# Reshaping a minibinder for ComF, swap by swap

Our target is competence protein ComF from Clostridium, possibly a single domain of it: MGNGVIKYIKYILKCVLNLIYSTGEKCILCGKNLEEGKVLCTNCIRDIKVCNNVVKLTHENYIFNCYSSVYYSGNVKELILKLKYKSEFISGKAFINYMMDTIDIHHIKFDIITYVPSSKKALKERGYNQGEYLAKLVAEKTNKKVVKVLEKSKKTKDQIGLTKNQRWENLKNSFKCVDINKIQGKNILLVDDVLTTGATTFYCSKEMILNGAKDVSILTVAKSTL

We start from this 90-residue minibinder: SFIDELKNAAAQLIRLIRVVEAAVATGIDKEFYELQVSLLKKLLGHVENLIEALEKGEASEKEIREMKRKIANTAELALFKVEPFEWENN

In silico complex, binder last:
């Protein structure tokens, strides 16, 4: 009974998507016509500055590798803002090949994929977690599972005006594991959209290690130069 | 025509919403089905807005493109929410 309704939902949604996409594919930034299977035109791609960077997040005697695919500037910034604040879900599809290249270049090994949790307020305002969406795009390409294993457990202060140490202290104890049995002994890929200070991804990673994860690698779409 | 296909899609969405509302009424997996009803009603509204704009013929190419994006984004989100539910309940 429930499977029949779910199949009906999926069928109609796919019919609607096929109808809309059949009218031609256009660049989501500039509107120029595209070859099939593309999200951005060549000119908009040219503005994307690839880095494939790794930063070691070292704090409290823990070290985590954080990999980033592109710099957070220009068209990348616009696409991330569309994804995060305008619910333009398709904007995230522009990033999948960059993320896969980063995984391949660095030989990142993982058994499962998870994502940085959103606050309840952010989920209510945006209707979804952009990190979860990006994680699912990677999962489709790697045939790995996405698992929710983290929740945000307390409200954090605004980071504006805080020192580096105050920003890191502000996020300490802000995350807890759920579903701990799924991370035991696993190599985990933690996905987020933008690397800034790394404090959020650090404390997410530490929490998973303390609850039995074997290793955590962090993948962000973009790296802020700040 | 594209407008006729959109009208057919709107009619199918109306029928689907009724079926999902009936699923909400059973109380089984209520939060999931309530979310789907909400997203499907938004999707229907976006489809109806596009139909109206195309019938009037006054909307710019940019405006029509943005209406199509709203339809696609809403449908993609609804579909995105189905996959975790289906996986956990199969």

All structures and binding outcomes here are computed, and none has been tested by experiment.

## F80L

We begin in the binder's third helix, where F80 lies against target F89, E132, Y133 and K136. With leucine there, the variant is predicted to bind more tightly. It becomes our template, the best design so far, on which we make the next swap.

L80 keeps these neighbors except F89, which now meets binder N73, and binder R69 gains a salt bridge to target E88. The smaller side chain may let the helix settle more comfortably.

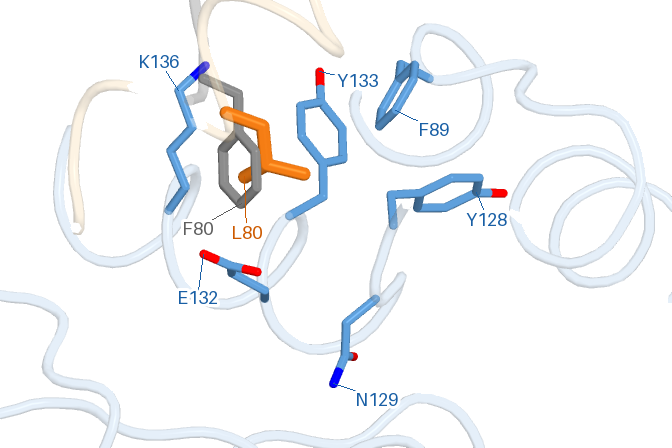
F80L with target F89, E132, Y133 and K136, showing the old side chain in gray, the new one in orange and target residues in blue. These views use one predicted model apiece and draw its polar contacts as dashes; the discussion ignores those that don't recur across predictions.

## I28V

Binder I28 sits in a loop, with no lasting target contact. Shortening it to valine leaves computed binding about the same. V28 makes no lasting contact either, which probably explains the result, and we keep the template.

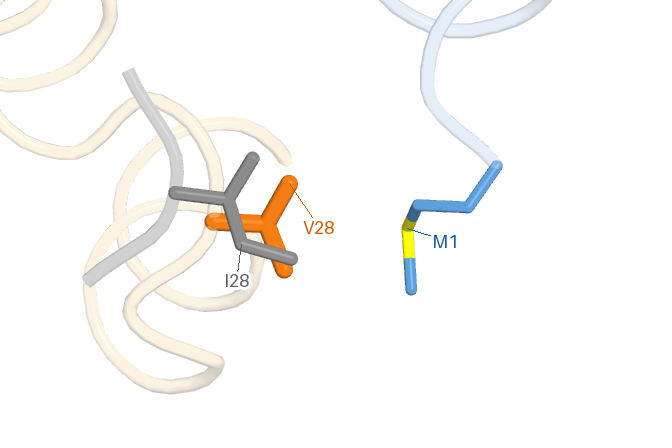
I28V, shown with target M1.

## R65Y

Back in helix 3, binder R65 rests against target K26, putting like charges close together. The tyrosine variant outperforms the template in silico, so we carry it forward.

Y65 still touches K26 and hydrogen-bonds to its backbone, although binder E76 loses a hydrogen bond to target Y133. The benefit could come from the new bond or from relieving charge repulsion.

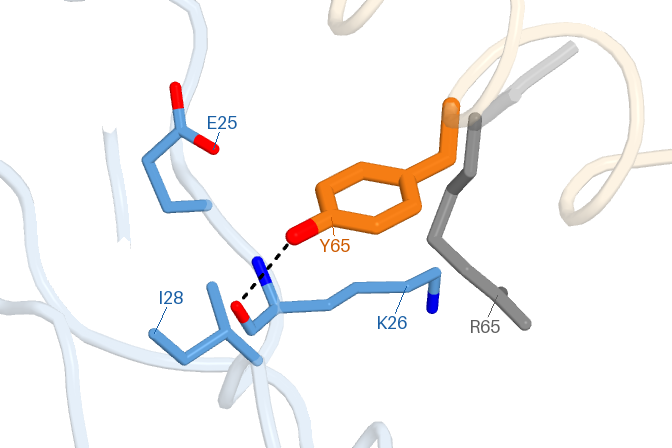
R65Y beside target E25, K26 and I28.

## V82A

Further along helix 3, binder V82 touches target K10. What happens if we trim it to alanine? Predicted binding hardly moves, and valine stays.

A82 only grazes target I6 and K10, while I6 trades a contact with binder E86 for one with binder F32. That rearrangement may offset the smaller side chain.

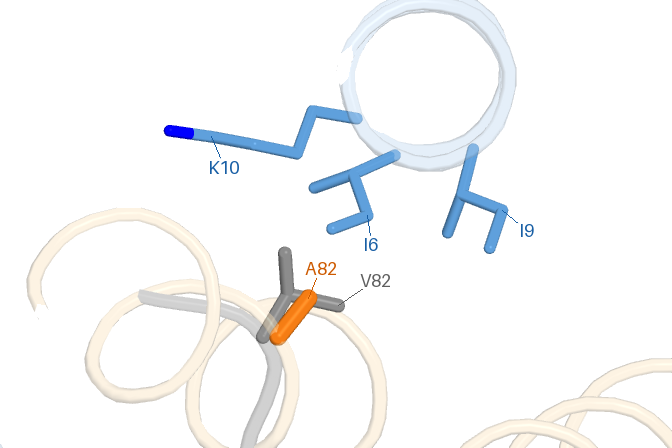
V82A near target I6, I9 and K10.

## Y65L and E76I

Now we change two helix 3 residues together. Binder Y65 contacts target K26, while binder E76 touches target L17, F89 and Y133, hydrogen-bonds to Y21 and forms salt bridges with K93 and K136. Computed binding goes down sharply, and we keep neither swap.

L65 has no stable target contact. I76 retains the nonpolar contacts but loses the hydrogen bond and salt bridges. Removing a carboxylate from between lysines is plausibly costly, though this variant cannot separate the two swaps.

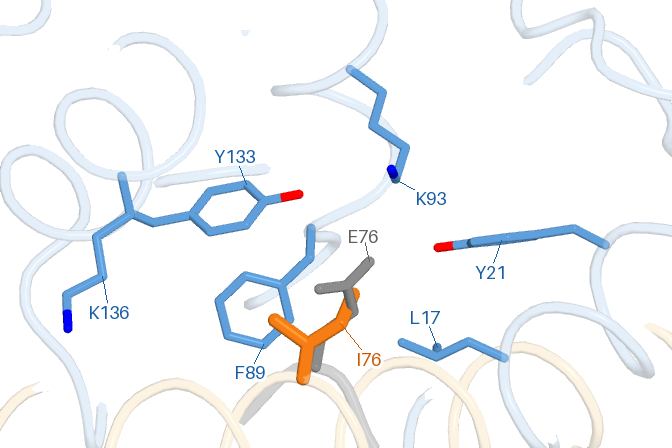
E76I among target L17, Y21, F89, K93, Y133 and K136.

## I71V

Binder I71, in helix 3, leans on target I20. The valine variant performs much like the template in silico and is set aside. V71 still reaches I20, so the extra carbon appears dispensable.

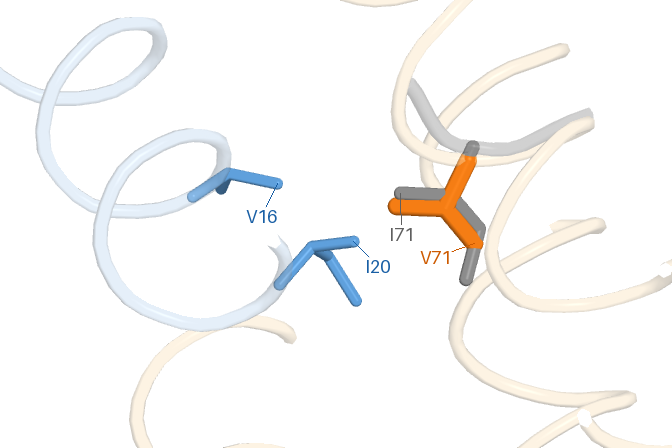
I71V with target V16 and I20.

## E86D

Near the end of helix 3, binder E86 touches target I6 and forms a salt bridge with K10. With the shorter aspartate, predicted binding is essentially unchanged, so the template stands. D86 keeps I6 but loses the bridge, suggesting that this charge pair adds little here.

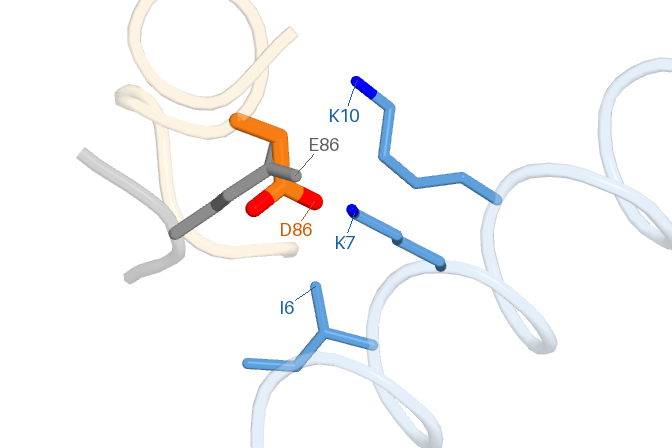
E86D near target I6, K7 and K10, with the old binder superimposed on the new pose.

## P84M

Binder P84, also late in helix 3, only brushes target E132. When methionine takes its place, computed binding goes up, and the swap joins the template.

M84 reaches target Y115, E132 and V146, and binder E83 gains a salt bridge to target K136, though a few contacts elsewhere are lost. A long, flexible side chain probably covers surface that proline cannot. Removing proline may also ease the helical backbone.

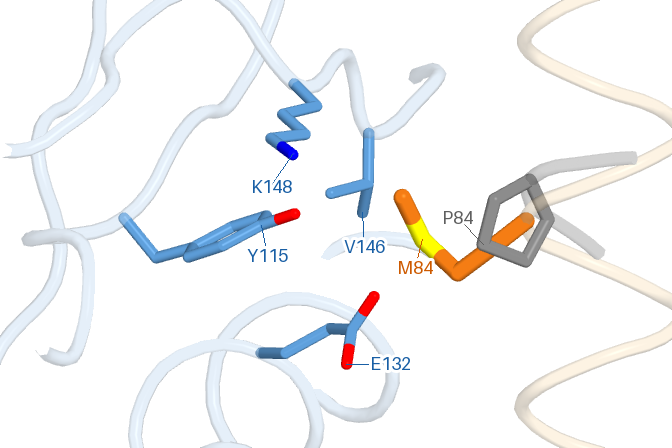
P84M with target Y115, E132, V146 and K148.

## E5K and E61D

Binder E5, in helix 1, touches target L19, and binder E61, in helix 3, forms a salt bridge with target K26. Swapping them to lysine and aspartate makes no clear difference in silico, and both glutamates stay.

K5 still touches L19, while D61 loses its hold on K26. That bridge seems expendable, unless the two swaps offset each other.

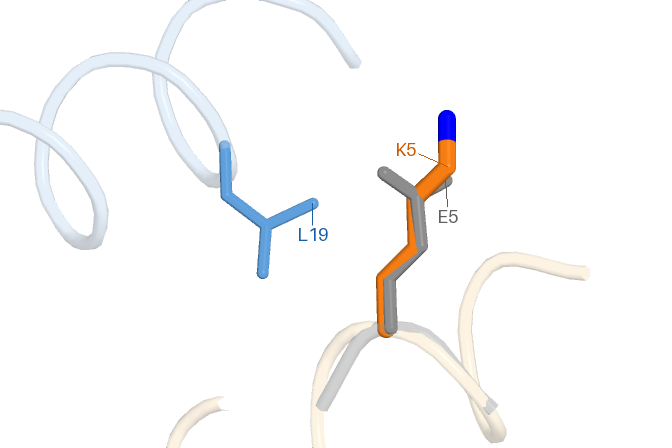
E5K beside target L19.

## N73W

In the middle of helix 3, binder N73 touches target F89 and hydrogen-bonds to the backbone of S87 and F89. The tryptophan variant is predicted to bind far more weakly, so we keep asparagine.

W73 loses those bonds and merely skims target S87, E88 and F89. A compact amide can pair with exposed backbone in a way that the bulky ring apparently cannot.

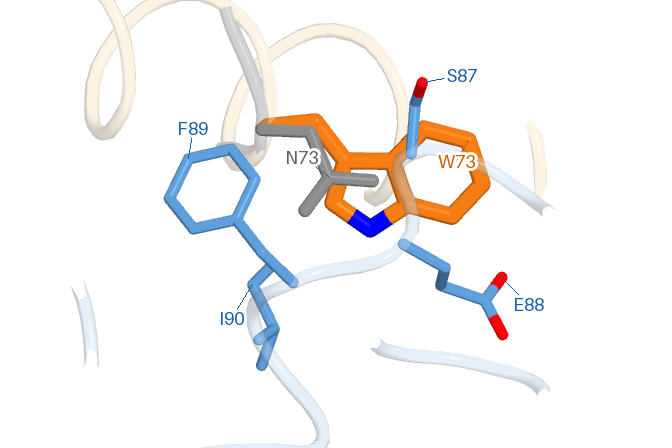
N73W alongside target S87, E88, F89 and I90.

## L79R and V82A

In helix 3, binder L79 nestles among target K10, L13 and K14, and binder V82 touches target I9 and K10. With arginine and alanine in their places, the variant underperforms badly in silico and is dropped.

R79 shifts to target L17 and approaches the like charge of K136. A82 makes only glancing contact, and binder W87 loses target A139 and K145. Since V82A alone is neutral on an earlier template, the likelier cause is L79R, which puts positive charge into a lysine-rich area. A combined effect remains possible.

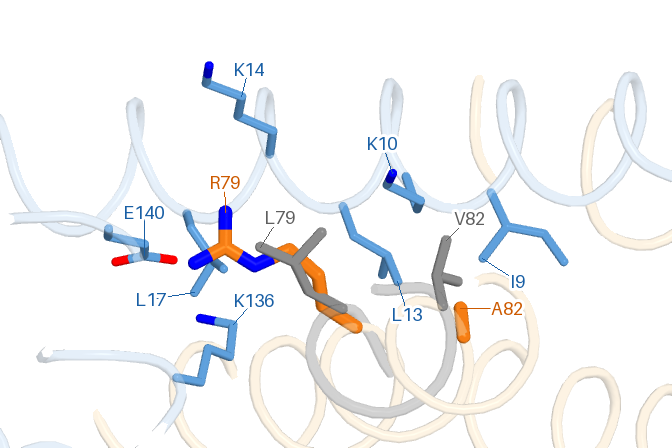
L79R and V82A with target I9, K10, L13, K14, L17 and K136.

## A9F and I71Y

Binder A9, in helix 1, scarcely reaches target V16 and L19, while binder I71 contacts target I20. We make both aromatic. Computed binding stays level, and the template is unchanged.

F9 now lies against target C15, V16 and L19. Y71 touches V16 and I20 and hydrogen-bonds to the V16 backbone, while binder L77 loses target Y128. The contacts do not readily explain why the added packing brings no gain.

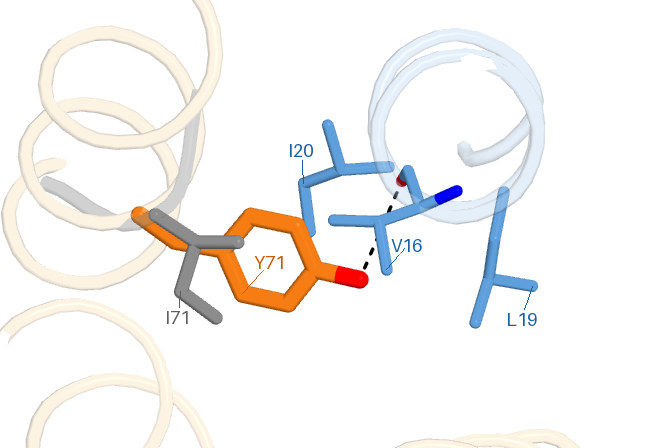
I71Y near target V16, L19 and I20.

## E83T and E86D

Late in helix 3, binder E83 forms a salt bridge with target K136 but also sits near the negative E140. Binder E86 touches target I6 and pairs with K10. With threonine and aspartate, the variant is predicted to bind more tightly, and both swaps enter the template.

T83 touches K136 without the salt bridge or the repulsion from E140. D86 keeps I6 and, this time, the K10 bridge. Binder F32 and V82 also reach I6, and binder K81 regains a hydrogen bond to the backbone of target G127. E86D alone is neutral on an earlier template, hinting that charge relief at position 83 matters, but we never see E83T alone.

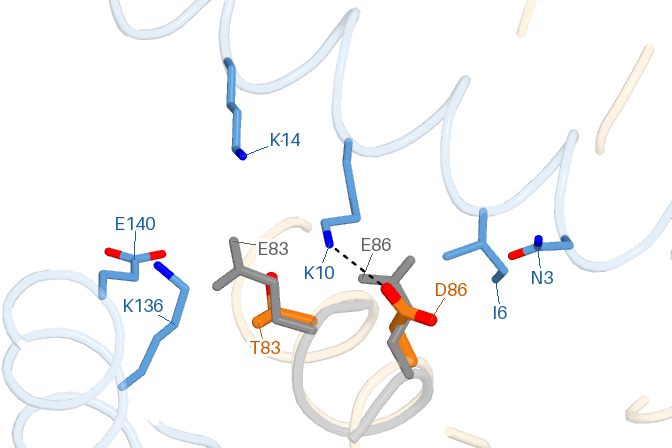
E83T and E86D with target I6, K10, K136 and E140.

## Y65D

We return to binder Y65, which touches target K26 and bonds to its backbone. Aspartate here roughly matches the template in silico, so tyrosine stays.

D65 touches K26 without the hydrogen bond, and binder R69 loses its bridge to target E88. This suggests that R65Y helps more by removing a positive charge than by adding that bond.

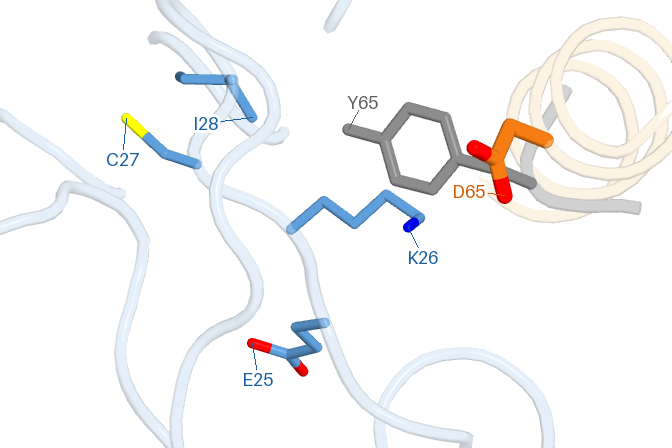
Y65D beside target E25, K26, C27 and I28.

## E5F

In helix 1, binder E5 rests on target L19. Replacing it with phenylalanine has no appreciable effect on predicted binding, and we retain the template. F5 touches the same leucine, and binder K68 adds packing against target T23. Glutamate, lysine and phenylalanine all make the L19 contact, so the position looks tolerant.

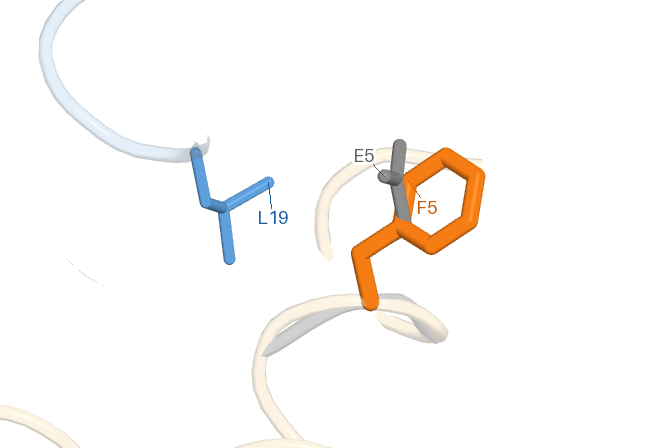
E5F next to target L19.

## F80L, R65Y, P84M, E83T and E86D together

Our best design carries these five swaps, all in helix 3, and is predicted to bind far more tightly than the start, with a confidently modeled interface.

Here is its sequence: SFIDELKNAAAQLIRLIRVVEAAVATGIDKEFYELQVSLLKKLLGHVENLIEALEKGEASEKEIYEMKRKIANTAELALLKVTMFDWENN

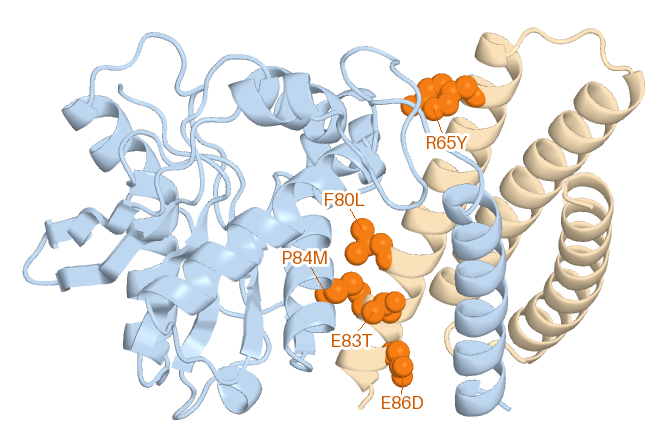
The whole final complex, with the target in pale blue, the binder in pale orange and side chains that differ from the start as orange spheres.

So what does ComF want from a binder? The predictions favor nonpolar cover along the target helix running through V5 to Y21. Binder L6, L13, L16, V19 and V20 supply it from helix 1, though no variant tests them, and I71, L79 and V82 supply it from helix 3.

That third helix also carries the main polar contacts. The models favor a compact amide at binder position 73 for the target backbone, and probably an acid at 76 for target Y21 and K93. They prefer leucine to phenylalanine at 80, methionine to proline at 84, tyrosine or aspartate to arginine at 65, and neutral threonine at 83 alongside aspartate at 86.

Binder positions 5, 9, 28, 61 and 71 appear tolerant of the swaps we have seen, as does 82 when changed alone. The predictions argue against a bulky ring at 73 and, judging from paired swaps, against a positive charge at 79 or the loss of the acid at 76.